The surface covered by this antibody Fv spanned a glycine-rich stretch of strands and loops, a row of glutamates, and a proline-bearing loop leading into a helix. It belonged to a YggL family protein from Limnobacter. All structures and outcomes described here were predicted computationally, and none was verified by measurement.

Target sequence: MYAPNKQRSRRLRKKLHIGEFQEMGFEFEAELEAPTELKVQESLVDAFLSEVVEPRSLTFGGWITGGFIASYGPGFVSEKDREAINEWLVRRPELKNIHVGSLVDAWYPPSRD

Starting Fv: VH: EVQLQQSGAELVKPGASVKLSCTASGFDFTSSEMHWVKQRPEKGLEWIGRIIVQYGYPKYDPKFQDKATITADTSSNTAYLQLSSLTSEDTAVYYCAGQLGPPIHYWGQGTTLTVSS VL: DIQMTQSPASLSASVGETVTITCRASGNIGIQVAWYQQKQGKSPQLLVYNIYFLADGVPSRFSGSGSGTQYSLKINSLQPEDFGSYYCQHSNFFFSTFGGGTKLEIK

Numbering is sequential along each chain. Binder residues carry VH or VL, and all others are the target's.

At the start, CDR-H2 lay across the strands, with VH I52 against G61, VH Y55 and VH Y57 sharing F68, and VH K59 paired with E27. In CDR-H3, VH P102 rested on W63. CDR-L1 and CDR-L2 surrounded P35, while VL F93 of CDR-L3 covered E27, G66 and G67. Each design was compared with its parent, the best design up to that point.

The first design combined VH G101L with VL F93Y and was predicted to be strongly deleterious. In the parent, the CDR-H3 glycine only grazed W63, and the phenylalanine lay against G66 and G67. Both changes added bulk, which may have caused crowding, but the variant had no reliable pose in which to check this.

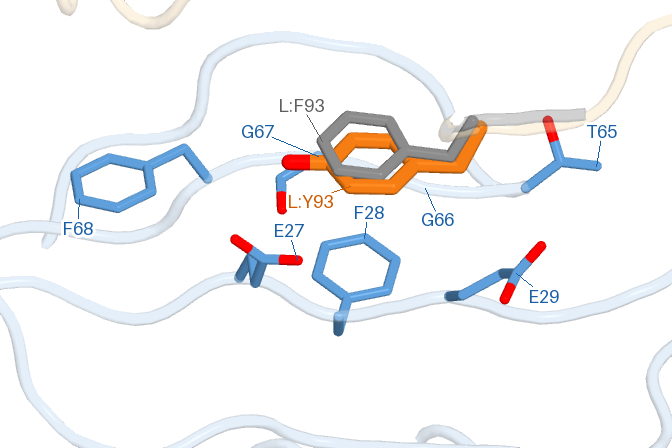
VL F93Y overlaid on the parent's pose near E27, G66 and G67, with the old side chain gray, the new one orange and target residues blue. In every panel, a dashed line is a polar contact in that particular model; the description keeps to bonds found in a majority of the models.

VH P102D with VL I31V came out far behind in the prediction. The proline against W63 became a charged residue, and the CDR-L1 isoleucine against L32, A34 and P35 lost one carbon. Aspartate is a poor partner for an aromatic face, making it the likelier culprit, though the complex could not be modelled with confidence.

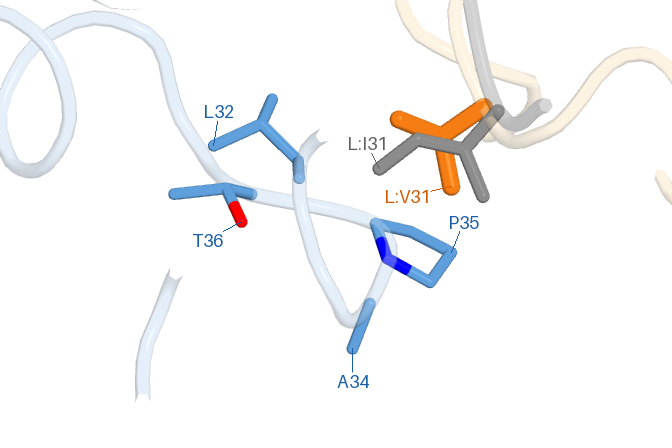
VL I31V overlaid on the parent's pose, beside L32, A34 and P35.

Pairing VH I52W with VL F93V was predicted to be severely damaging. Tryptophan needed more room than the isoleucine beside G61, while valine offered no flat ring to G66 and G67. Either could have spoiled the fit, but no dependable pose emerged to distinguish them.

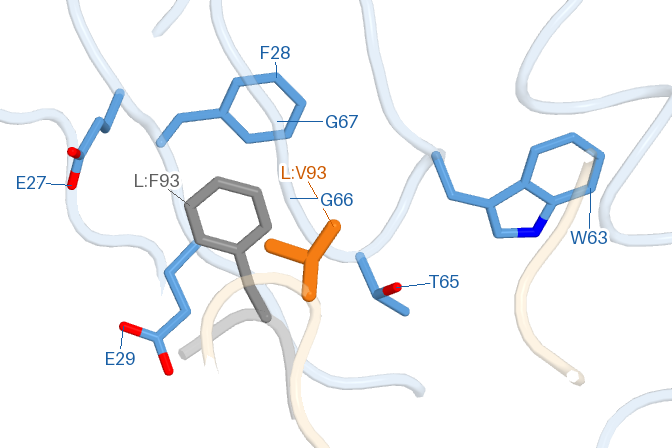
VL F93V near E27, G66 and G67.

A design carrying VH I52Q, VH Y57L and VL F93N came out behind in the prediction. The glutamine still met G61. The leucine kept F68 and P109 but lost the tyrosine's packing and hydrogen bond with E27. The asparagine gained a hydrogen bond to the T65 backbone while giving up E27 and G67. Reduced contact around E27 was therefore one plausible cost.

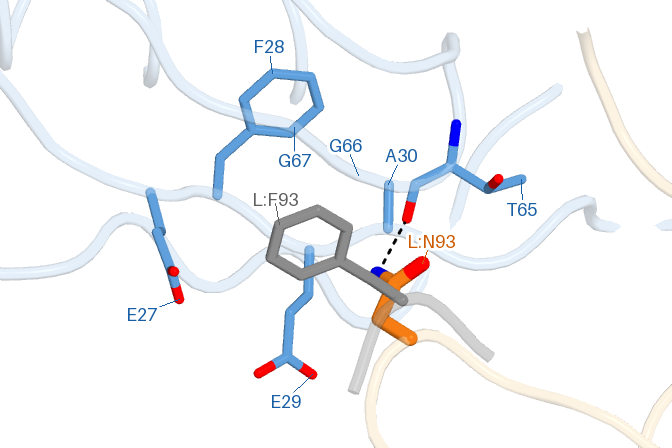
VL F93N with E27, T65, G66 and G67.

VH Y55F, VH L100Y and VL F94G together were predicted to be beneficial, and this design became the parent. Without its hydroxyl, VH F55 lost a hydrogen bond to T59 but lay against T59, F60 and G61 as well as F68 and A70, suggesting that a plain ring seated well there. VH Y100 in CDR-H3, like the leucine, only brushed W63. VL G94 gave up contact with E29, and neighbouring VL F93 shifted onto E29, A30 and E31. VH K59 also added a salt bridge to E29. No single change could be credited.

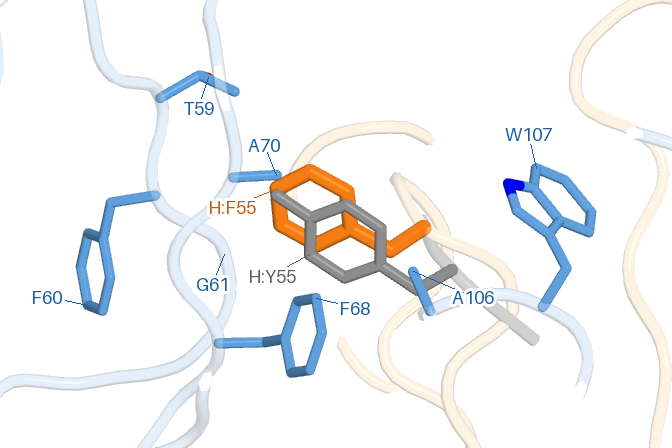
VH Y55F among T59, F60, G61, F68 and A70.

On this parent, VH Y100F with VH G101L was predicted to be deleterious. The ring at VH 100 stayed marginal to W63, whereas the leucine reached L38, E42 and W63, far more than glycine had. These added contacts did not explain the loss. Possibly CDR-H3 needed the backbone freedom of glycine, which would also fit the first design.

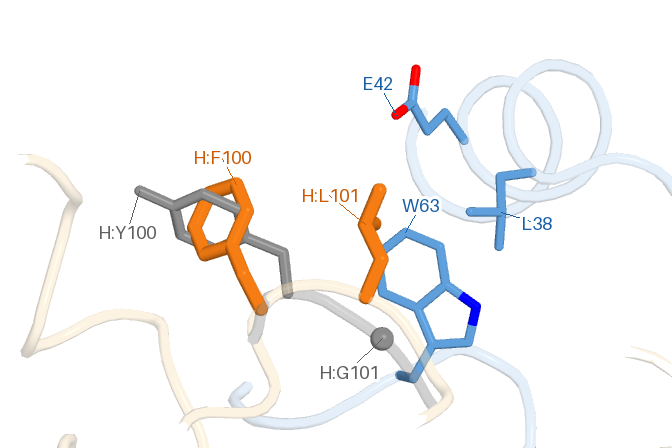
VH G101L and VH Y100F near L38, E42 and W63.

The prediction put VH F55L with VH Y57K far behind. Of the broad patch under VH F55, leucine retained only F68. Lysine formed a salt bridge with E27 but abandoned the tyrosine's contacts with F68, A106 and P109. A charge pair apparently could not replace two rings spread over a largely nonpolar surface.

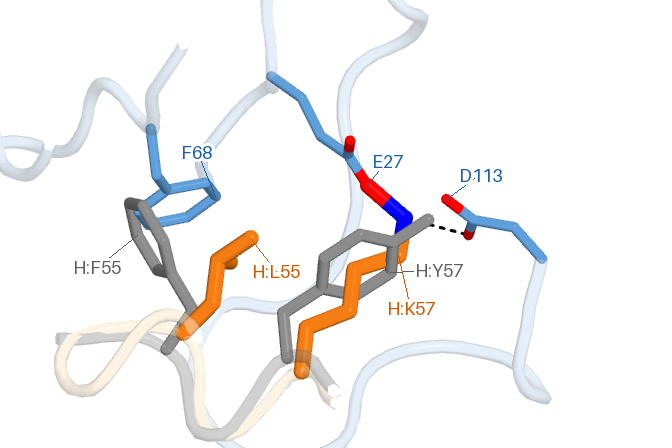
VH F55L and VH Y57K near E27, F68 and D113, with the parent overlaid on the new pose.

VH G56L with VH Q99W was predicted to be neutral, and neither was kept. The CDR-H2 leucine settled against W107, which glycine had only skimmed, while VH 99 in CDR-H3 made no lasting target contact before or after. Extra nonpolar bulk at these margins seemed to offer little.

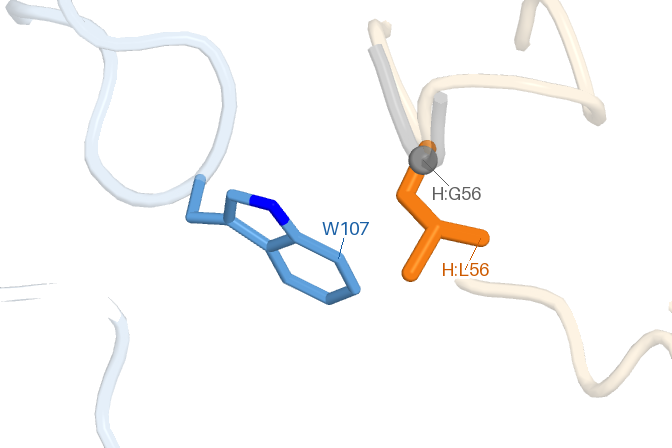
VH G56L beside W107.

Next, VH Q99L with VL I31W came out behind in the prediction. VH 99 again stayed off the target. The tryptophan kept the isoleucine's contacts with L32, A34 and P35, added E33, and hydrogen-bonded to the backbone of L32 and E33. The contacts gave no reason for the setback, a reminder that touching more of the target need not improve a design.

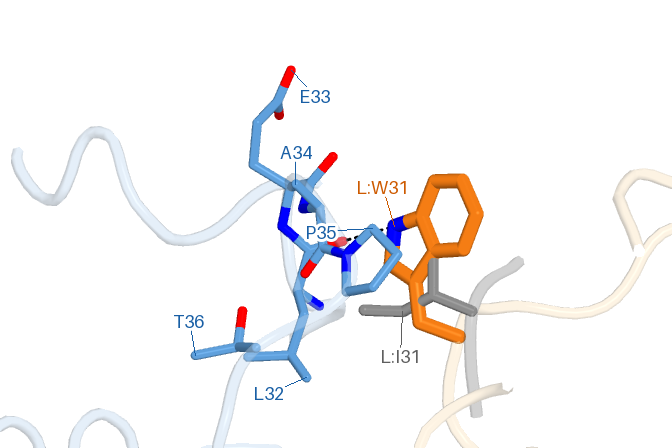
VL I31W along the target loop from L32 to T36.

Combining VH F55L with VL N50D was predicted to be damaging. Leucine again held only F68, letting go of T59, F60, G61 and A70. In CDR-L2, aspartate exchanged a hydrogen bond to the T36 backbone for one to Q41 in the helix, bringing negative charge to an already acidic region. The repeated shrinkage at VH 55 suggested that a branched side chain could not cover this patch as a ring did.

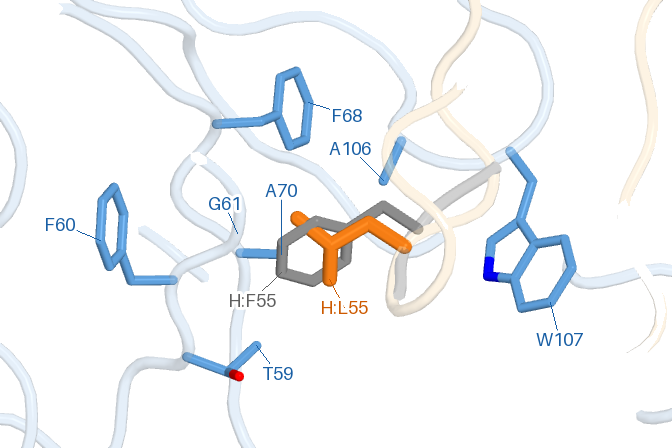
VH F55L with T59, F60, G61, F68 and A70.

VH Y57F with VL F93L was predicted to be deleterious. Phenylalanine preserved packing with E27, F68 and P109 but had no hydroxyl to donate a hydrogen bond to E27. The leucine kept E29 and lost A30 and E31. Each change trimmed an existing interaction, and either could have accounted for the decline.

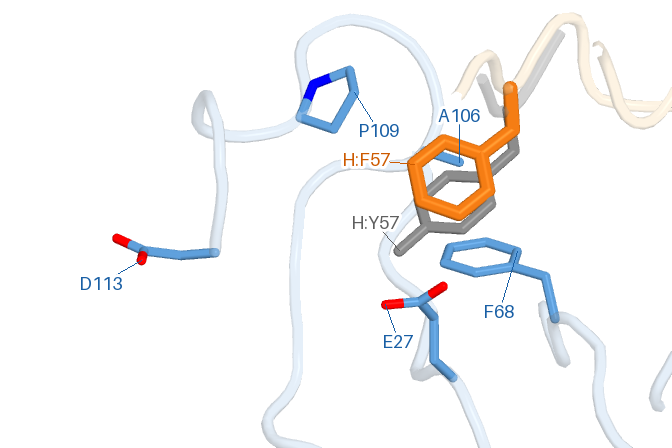
VH Y57F near E27, F68, A106 and P109.

With VH Q54K and VH K59D, both in CDR-H2, the design came out ahead in the prediction and became the parent. VH K54 kept the glutamine's hydrogen bond to T59 and added one to the F60 backbone, whose carbonyl would suit a lysine amine. VH D59 surrendered the salt bridges to E27 and E29 but found R112, which may explain how a charge reversal was accommodated. Meanwhile VL N50 gained P35 and Q41, and VL F93 moved back over E27, G66 and G67.

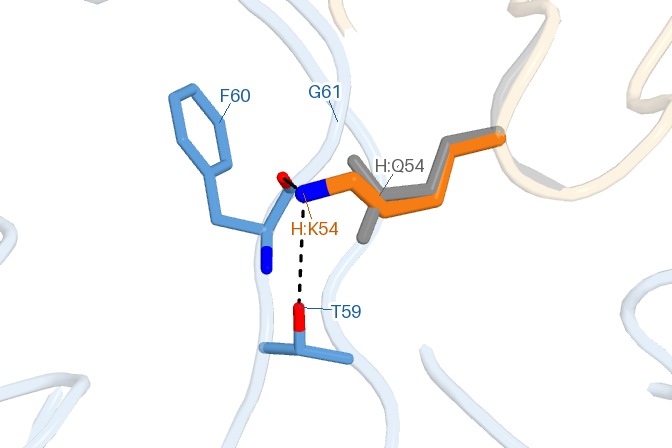
VH Q54K beside T59, F60 and G61.

VH K54R with VL F53N was predicted to be highly damaging. Arginine preserved the charge yet lost both hydrogen bonds, scarcely reaching T59 and F60, perhaps because its broad tip fitted poorly. In CDR-L2, asparagine lost the ring's hold on P35, T36 and E37. Nearby VL Y49 also lost E37 and its hydrogen bond to the L38 backbone, so both chains gave up contacts.

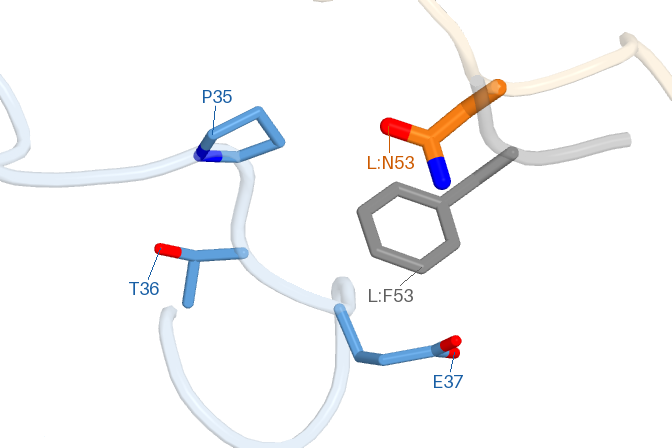
VL F53N near P35, T36 and E37.

The combination of VH K54Y, VH Y100W and VL F93T came out far behind in the prediction. VH Y54 leaned on T59 without the lysine's hydrogen bonds. VH W100 hardly met W63, against which the smaller tyrosine had packed in this parent. Threonine bonded to the T65 backbone and kept G66 but left E27, E29 and G67. All three sites plausibly contributed.

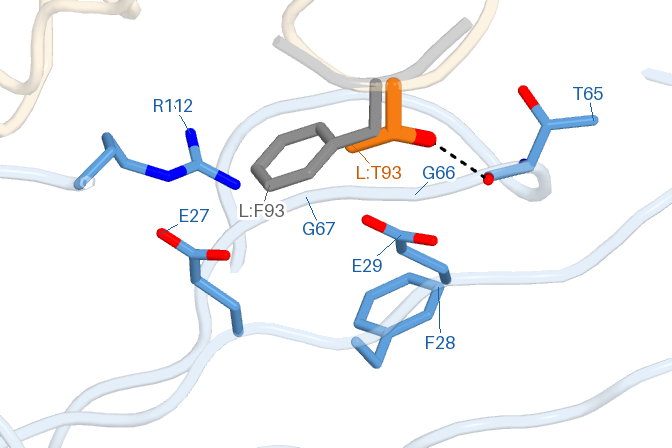
VL F93T with E27, E29, T65, G66 and G67.

A strongly deleterious effect was predicted for VL I31F with VL F93L. The new ring added E33 to the isoleucine's loop contacts, while the leucine lost E27 but retained E29, G66 and G67. Elsewhere VH Y100 slipped from W63 and VL N50 from P35. These modest differences did not readily explain so large a drop, although an aromatic residue at VL 31 had again accompanied a loss.

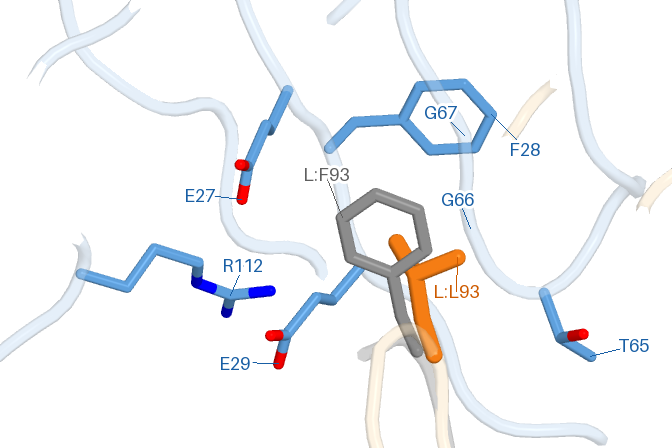
VL F93L near E27, E29, G66 and G67.

VH F55Y, VL N50D and VL F93W were jointly predicted to be very damaging. The restored tyrosine hydrogen-bonded to T59 and the F60 backbone but no longer covered G61. Aspartate kept Q41 while losing P35 and the T36 backbone. Tryptophan donated a hydrogen bond to E27, and VH Y57 lost its own, hinting at competition for that carboxylate. New polar contacts seemed to come at the expense of established ones.

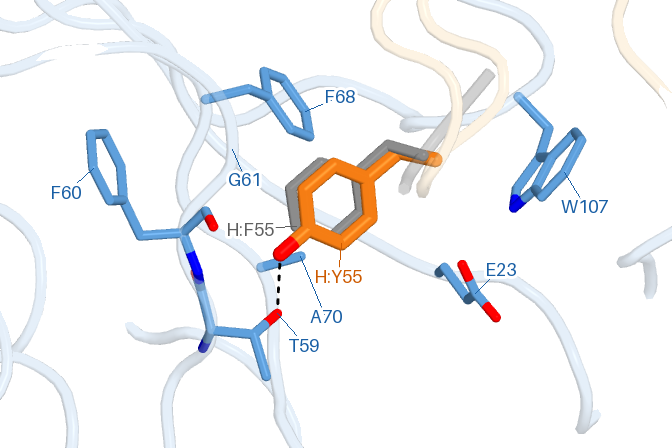
VH F55Y among T59, F60, G61, F68 and A70.

The design with VH Y57H and VL Y49F came out far behind in the prediction. Histidine maintained the hydrogen bond to E27 and the contacts with F68 and P109. At the framework position VL 49, however, removing the hydroxyl eliminated both the bond to the L38 backbone and the packing with E37 and L38. This pointed to the tyrosine as an anchor at the helix, without clearing the histidine of blame.

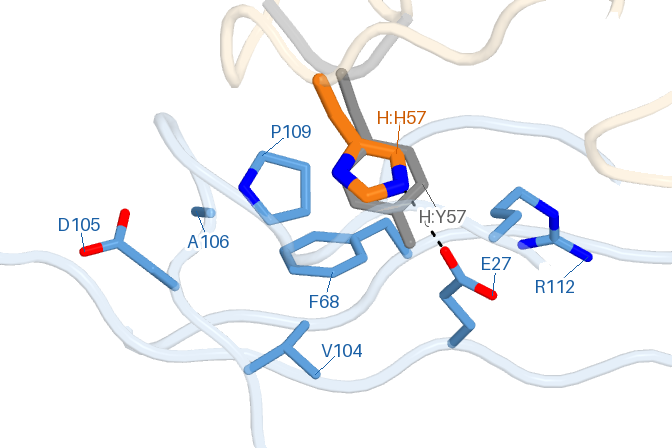
VH Y57H near E27, F68 and P109.

VH D59K with VL I31V was predicted to be advantageous, and both changes were kept. The returning lysine traded R112 for salt bridges with E27 and E29, a natural match for that acidic strand. Valine touched L32, A34 and P35 just as isoleucine had, and adjacent VL Q32 gained a hydrogen bond to T65. In hindsight, this suggested that VH Q54K had driven the earlier gain and VH P102D the second design's loss, though neither was tested alone.

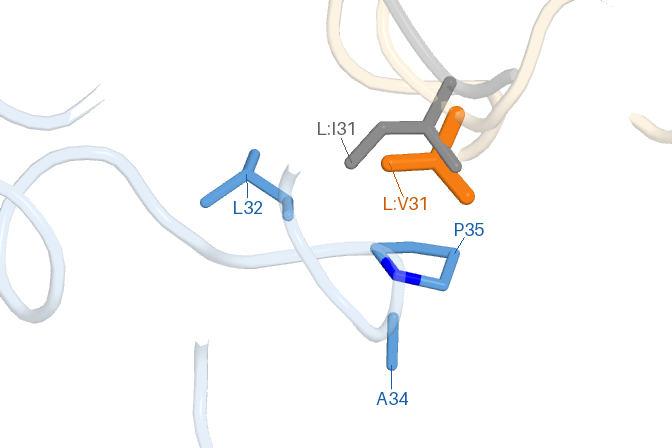
VL I31V beside L32, A34 and P35.

That design was the best overall, coming out far ahead of the start in the prediction, with a confidently modelled interface. It carried VH Q54K, VH Y55F, VH L100Y, VL I31V and VL F94G.

Final Fv: VH: EVQLQQSGAELVKPGASVKLSCTASGFDFTSSEMHWVKQRPEKGLEWIGRIIVKFGYPKYDPKFQDKATITADTSSNTAYLQLSSLTSEDTAVYYCAGQYGPPIHYWGQGTTLTVSS VL: DIQMTQSPASLSASVGETVTITCRASGNIGVQVAWYQQKQGKSPQLLVYNIYFLADGVPSRFSGSGSGTQYSLKINSLQPEDFGSYYCQHSNFGFSTFGGGTKLEIK

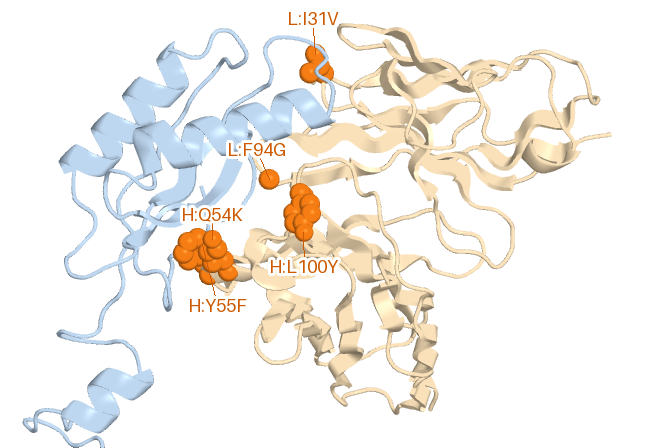
The final complex, with the target pale blue, the binder pale orange and side chains that differ from the start as orange spheres.

Because changes always came in groups, the preferences at individual positions remained inferences. On the strands, the predictions favored a CDR-H2 with two rings flanked by two lysines: phenylalanine at VH 55 over T59 to G61, F68 and A70, tyrosine at VH 57 linking E27 with F68 and P109, and lysines at VH 54 and VH 59 for the F60 backbone and the glutamates. Isoleucine at VH 52 suited the target's glycines, while tyrosine at VH 100 and proline at VH 102 met W63, with glycine between them.

On the light chain, they favored a compact aliphatic residue at VL 31, rings at VL 52 and VL 53 around P35, and tyrosine at VL 49 and asparagine at VL 50 to bond with the target's backbone. Phenylalanine was preferred at VL 93, where every replacement appeared in a losing design. The predictions argued against shrinking the interface rings, adding bulk at VL 31, VH 52 or VH 101, and placing aspartate at VL 50 or VH 102.